# Fitting a nanobody to a helix and strand of acylphosphatase

The site on this acylphosphatase poses a problem of mixed chemistry. A helix presents a bulky tryptophan among charged and polar side chains, and a neighboring strand offers backbone groups for hydrogen bonding. A binder has to cover the nonpolar surface while finding partners for the polar groups that it shields from water.

The target sequence is: MSDEKSVSVQITGRVQGVWYRGWTRAEAQKLGLRGWVRNERDGSVSAVLCGPAAQVDEMLRRMWQGPGGARVDTIETQPGAPVEDAGFEVRR

The starting nanobody (VHH) is: QVQLQESGGGLVQAGGSLRLSCAVSGITLSGYIMYWYRQAPGKQRELVAIINRRGGVWYADSAKGRFTISRDNTKNTVYLQMDNLKPEDTAVYYCNADRGSLNYWGQGTQVTVSS

Modelled complex:
């Protein structure tokens, strides 16, 4: 049984208006992660990544790259609440 | 030919320090996000630290406050300073260079922390 973890993520940079949320959902779905991604009013992106620790780590690695139009300046993480619902959503 | 060569591992007492280096050839480091991973025997490889192209850093909870990642683009080298080492830090440490679809791994360097 692999260890699971839930991680709350805040991403800053040029990360809105560059397809970051749609890209994030697609990558998270490939990794079988539960959670969500959302734009924030301050221009940042927030997310929760929930699943096996290795897959959460891989998702974090991908999120630093982002889609071609994005520029990621910082990613901050902290423990997040578990996400029970299956799938990965783009939230408003 | 691209090579990432880790060095600086070894045997150290708990509480001690080591500085790992990842010397990179065949690519220009400044274009890459650099990572340190580690893998203890019988465990999955885990992400330890990230440094982006502009010097932004991230650390796993297990490394925060004890480890420092840095890069020197003039020497094409990434470092991991490890302080206050614990037996649970014993692992093979790998560096990884990533630029979207281009991804390169080193061979690893063993770190062993004795109590």
């Amino acid at each position: 049984m692999s260890d699971e973890k839930s991680v709350s993520v805040q991403i800053t940079g040029r990360v809105q208006g560059v397809w970051y949320r749609g890209w994030t959902r697609a990558e998270a779905q490939k990794l079988g992660l539960r959670g969500w991604v959302r734009n924030e009013r301050d221009g940042s992106v927030s997310a929760v990544l929930c699943g096996p620790a290795a897959q959460v780590d891989e998702m974090l690695r991908r999120m630093w790259q982002g889609p071609g139009g994005a520029r990621v300046d910082t990613i901050e993480t902290q423990p997040g609440a578990p996400v029970e619902d299956a799938g990965f959503e783009v939230r408003r | 030919q691209v090579q990432l060569q880790e060095s600086g591992g070894g045997l150290v007492q708990a509480g001690g320090s080591l500085r790992l280096s990842c010397a990179v050839s065949g690519i220009t480091l400044s274009g890459y996000i650099m990572y340190w991973y580690r893998q203890a025997p019988g465990k999955q490889r885990e992400l330890v630290a990230i440094i982006n192209r502009r010097g932004g850093v991230w650390y796993a909870d297990s490394a925060k406050g004890r480890f420092t990642i840095s890069r020197d683009n003039t020497k094409n080298t990434v470092y991991l300073q490890m302080d206050n080492l614990k037996p649970e830090d014993t692992a093979v440490y790998y560096c990884n260079a990533d630029r979207g679809s281009l991804n390169y791994w080193g061979q690893g360097t063993q770190v062993t922390v004795s109590s």

Residues are numbered sequentially along each chain, without an antibody numbering scheme. Every structure here is predicted, and every binding outcome is inferred from those models rather than measured.

At the start, binder I33, I50, N52 and W58 gather around target W64, while binder Y35 and D98 engage target R61. Each variant makes one swap in the working design, the best binder so far.

## The CDR2 face

The first variant is G56N. Binder G56, which has no side chain, only grazes target W64 and D73. The swap is predicted to stabilize the complex, and it enters the working design. Asparagine rests against both target residues and hydrogen bonds to the backbone of D73. It probably helps by filling unused space with an amide that can pair with the strand.

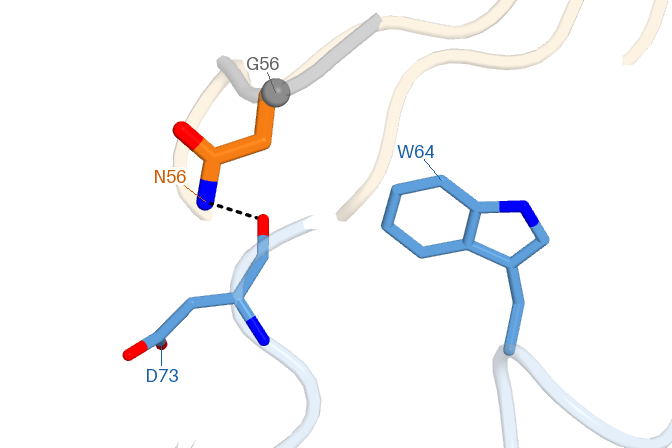
G56N beside target W64 and D73, with the old residue in gray, the new one in orange and target residues in blue. Here and below, any dashes link polar atoms that lie close in one sampled model; a bond that most other predictions lack is treated as absent in the text.

I50P replaces a binder isoleucine that lies against target W64. Predicted binding is far worse than that of the working design, so I50 stays. The variant has no reliable modelled position on the target. Proline lacks a backbone NH and restricts the chain, so it may distort the strand leading into the CDR2 loop.

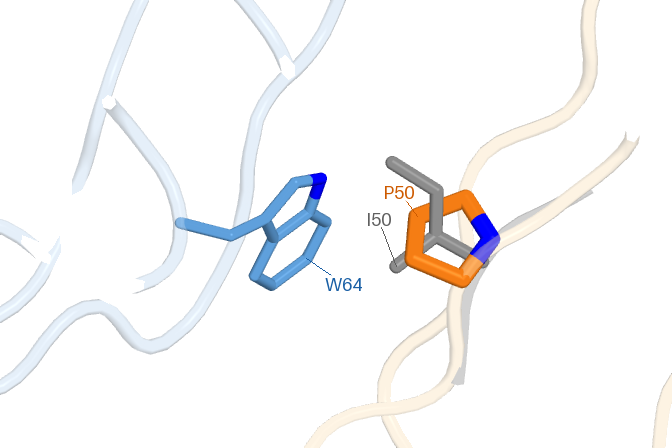
I50P with target W64.

## CDR1 and CDR3 along the helix

Y35G removes a CDR1 tyrosine that leans on target R61 and hydrogen bonds to its backbone. As I read the prediction, this is a non-event for binding, and Y35 is retained. Glycine makes no lasting target contact, and binder Y37 and N96 lose their hydrogen bonds to R61. Binder W58 gains contact with target I75, which may offset these losses.

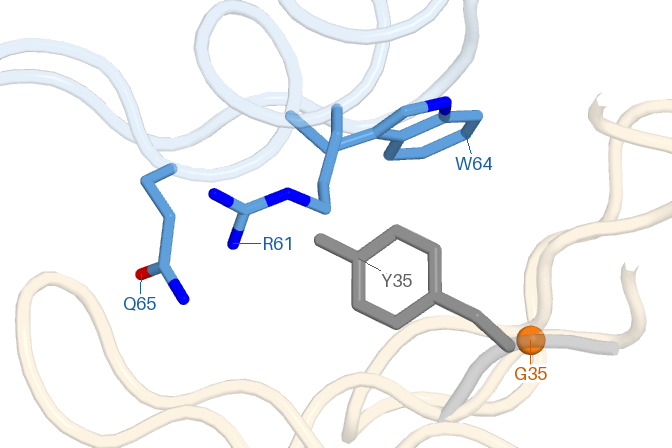
Y35G with target R61, W64 and Q65.

I33V shortens a CDR1 side chain that contacts target W64 and Q65. The swap destabilizes the modelled complex and is set aside. Valine no longer meets W64 and only brushes Q65, suggesting that the extra carbon of isoleucine supplies necessary reach.

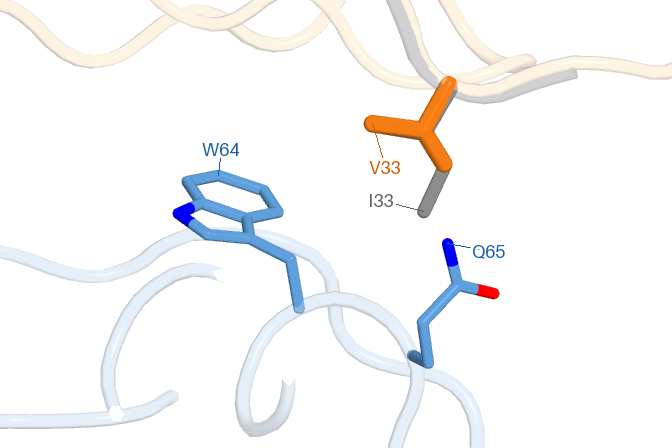
I33V with target W64 and Q65.

R99H alters a CDR3 arginine in glancing contact with target Q65. Expected binding is on par with that of the working design, which keeps R99. Histidine touches Q65 just as lightly, so this side chain appears peripheral. The backbone hydrogen bond from binder D98 to Q65 disappears at no evident cost.

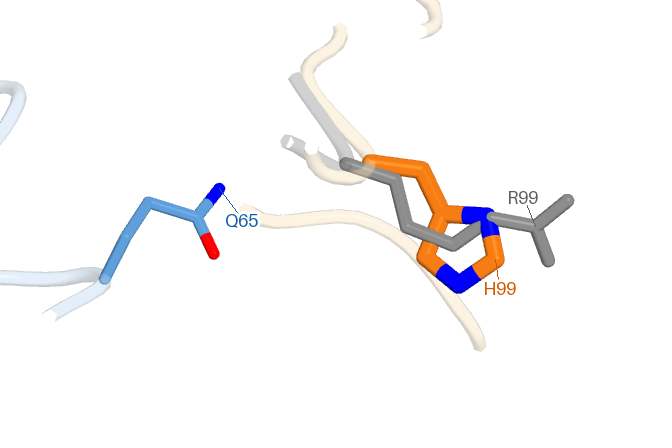
R99H with target Q65.

Y35M returns to the tyrosine that contacts target R61 and bonds to its backbone. I read this as a predicted loss for binding, and tyrosine stays. Methionine still lies against R61, but the hydrogen bonds to it from binder positions 35, 37 and 96 are gone. Glycine loses the same bonds without penalty, so these contacts alone do not explain the result.

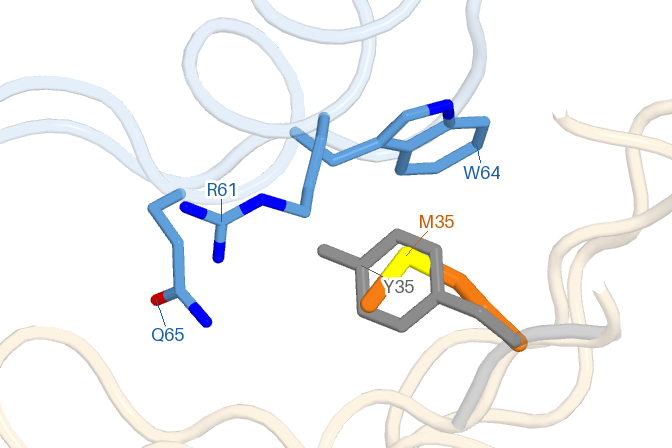
Y35M with target R61, W64 and Q65.

## Around the target tryptophan

N52M replaces a CDR2 asparagine that sits against target W64 and hydrogen bonds to the backbone of target V72. The swap is predicted to destabilize the complex greatly and is dropped. No dependable binding geometry emerges. Methionine is longer and lacks the amide, so it may crowd the site while leaving the target backbone without a partner.

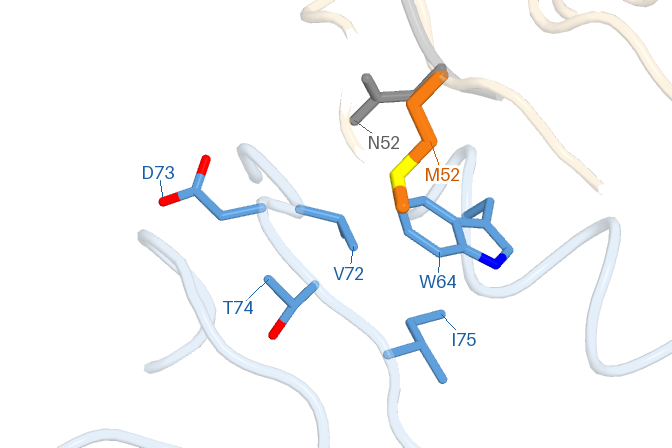
N52M, laid onto the earlier design's pose, with target W64, V72, D73, T74 and I75.

I33D puts a carboxylate where isoleucine meets target W64 and Q65. Computed binding is far worse than that of the working design, which keeps I33. The binder's placement becomes uncertain. A likely cause is the cost of stripping water from a charge beside the tryptophan, added to the loss of nonpolar contact.

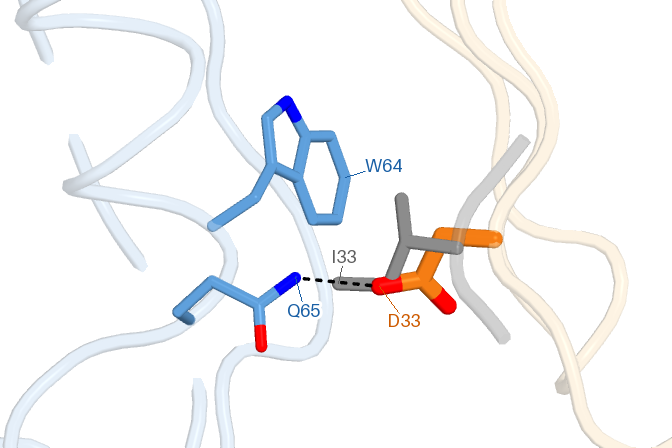
I33D with target W64 and Q65.

## CDR3 and the target arginine

D98I replaces an aspartate that lies against target R61, forms a salt bridge with it, and hydrogen bonds through its own backbone to target Q65. The prediction amounts to a loss for binding, and the swap is not kept. Isoleucine retains only the packing against R61. It seems to give up the polar interactions without adding anything in return.

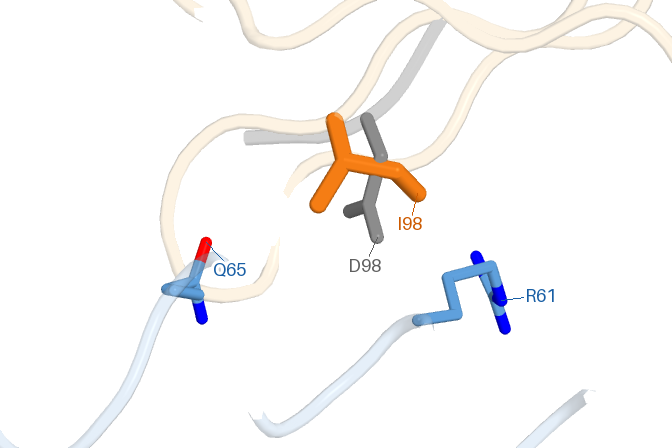
D98I with target R61 and Q65.

D98L replaces the same aspartate, with its links to target R61 and Q65. This swap stabilizes the predicted complex and joins the working design. Leucine fits against both R61 and Q65, although the salt bridge goes, as does the hydrogen bond from binder Y37 to R61. Leucine branches farther from the backbone than isoleucine, which may let it span the hydrocarbon stems of both polar side chains.

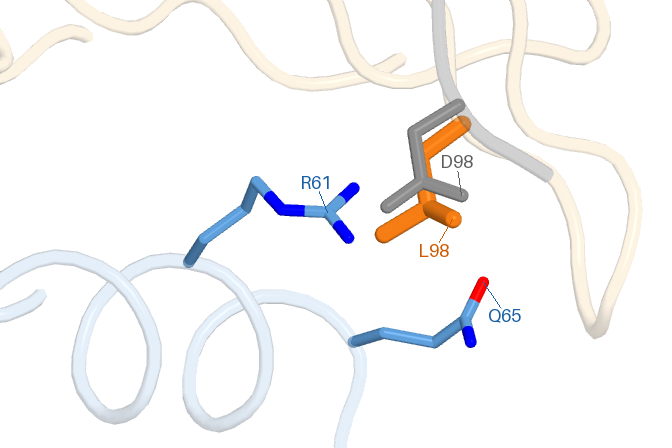
D98L with target R61 and Q65.

N103D adds a negative charge to a CDR3 residue that scarcely reaches target R61. Predicted binding is better than that of the working design, and the swap is carried forward. Aspartate forms a salt bridge with R61. With little change in shape, it plausibly restores the charge pairing given up at binder position 98.

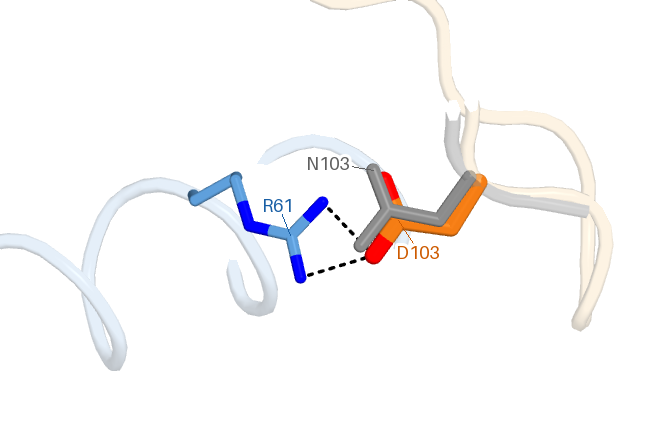
N103D with target R61.

L98I, made with D103 in place, exchanges the leucine spanning target R61 and Q65 for its isomer. I take this as a large predicted loss for binding, so L98 remains. Isoleucine again meets R61 but misses Q65, and a new hydrogen bond from binder K64 to the backbone of target T77 does not compensate. Side-chain shape appears to matter here, since the two isomers are similarly hydrophobic.

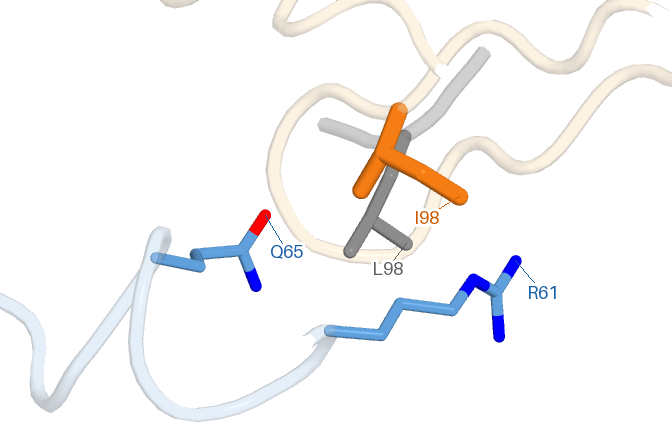
L98I with target R61 and Q65.

## Hydrogen bonds to strand and helix

N52I revisits the asparagine that touches target W64 and bonds to the backbone of target V72. The modelled complex is strongly destabilized, and N52 stays. The variant cannot be placed with confidence. Because methionine fares similarly, the inference is that nonpolar bulk cannot stand in for this compact hydrogen-bonding group.

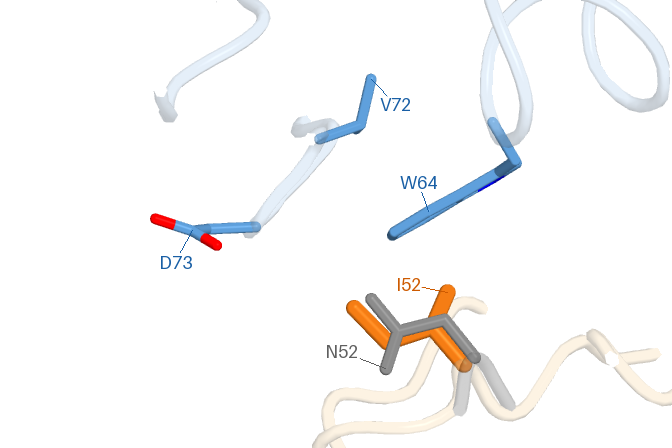
N52I with target W64, V72 and D73.

N96Q lengthens a CDR3 side chain that hydrogen bonds to target R61. Binding is expected to be far worse than that of the working design, so N96 is kept. No trustworthy arrangement of the complex results. Other variants tolerate losing this hydrogen bond, so the trouble may lie in accommodating the extra methylene.

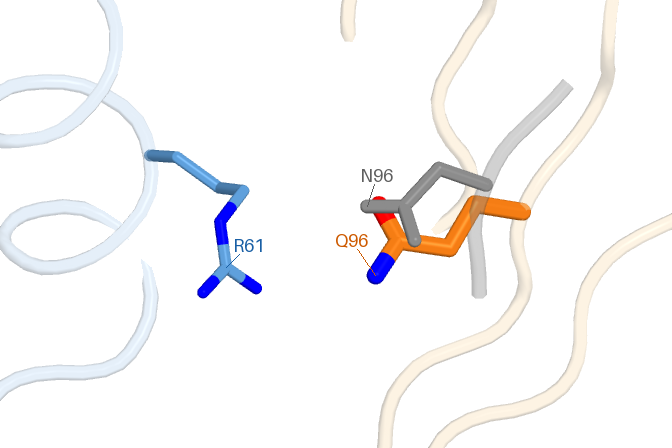
N96Q with target R61.

## CDR1 and CDR2 beside the tryptophan

I33M puts an unbranched chain in place of the isoleucine touching target W64 and Q65. To my eye, the prediction is a large loss for binding, and the swap is discarded. Methionine holds W64 but loses Q65. Taken with valine and aspartate, this suggests that the position needs a nonpolar shape that meets both residues at once.

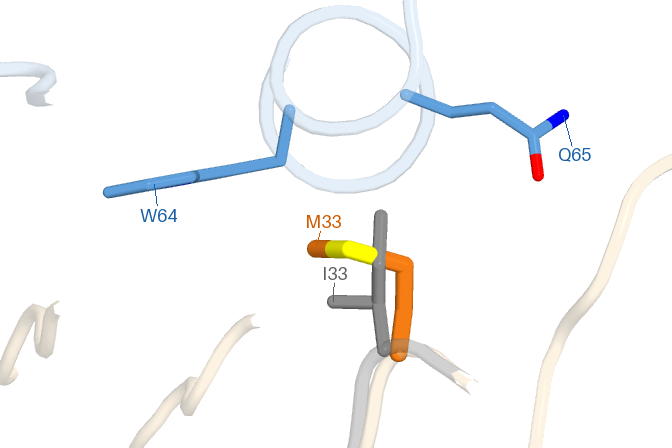
I33M with target W64 and Q65.

V57T introduces a hydroxyl at a CDR2 position that only skims target W64. The predicted stability of the complex is essentially unchanged, and V57 remains. Threonine makes the same faint contact, while binder N56 gains contact with target T74. A side chain so marginal to the interface can probably change polarity with little consequence.

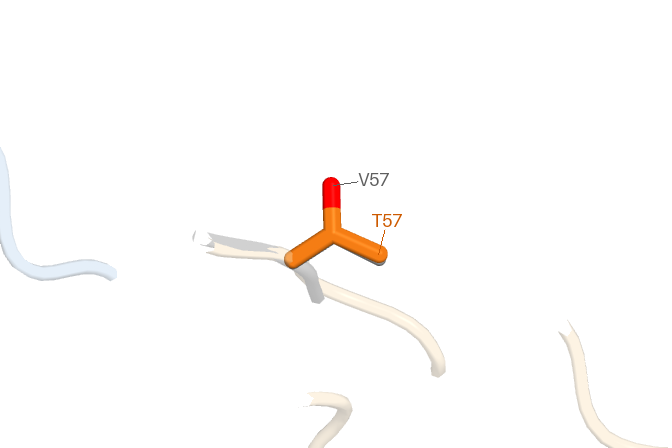
V57T, with no target residue near enough to be drawn.

## The whole interface

The best design carries G56N/D98L/N103D and is predicted to bind far better than the starting nanobody, with a confidently modelled interface.

Its sequence is: QVQLQESGGGLVQAGGSLRLSCAVSGITLSGYIMYWYRQAPGKQRELVAIINRRGNVWYADSAKGRFTISRDNTKNTVYLQMDNLKPEDTAVYYCNALRGSLDYWGQGTQVTVSS

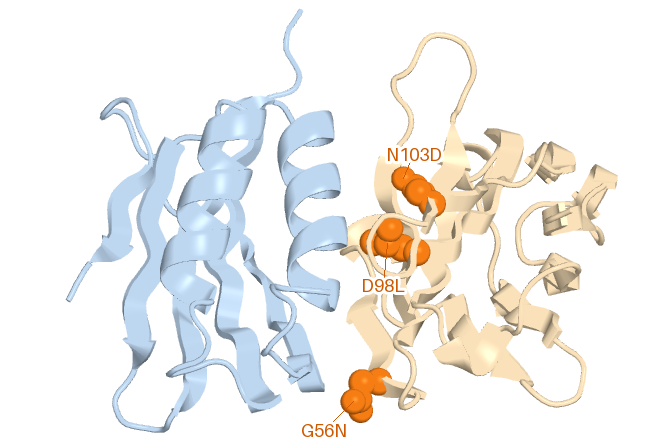
The final complex, with the target in pale blue, the binder in pale orange and the side chains that differ from the start as orange spheres.

The predictions favor a binder that surrounds target W64 with closely fitted nonpolar side chains: I33, I50 and W58, though W58 is untested by any swap. Where the tryptophan adjoins the strand, they favor small amides, with binder N52 and N56 bonding to the backbone of target V72 and D73. Along the helix, they favor binder L98 across target R61 and Q65, with binder D103 supplying the countercharge to R61 and binder N96 a short polar partner.

The models argue against proline at binder position 50, hydrophobic replacements at 52, a longer amide at 96, isoleucine at 98, methionine at 35, and valine, aspartate or methionine at 33. They tolerate glycine at 35 and the peripheral swaps at 57 and 99, without gain. Near the center of this site, a single carbon or a shifted branch can change predicted binding sharply, so even a conservative swap needs checking for fit.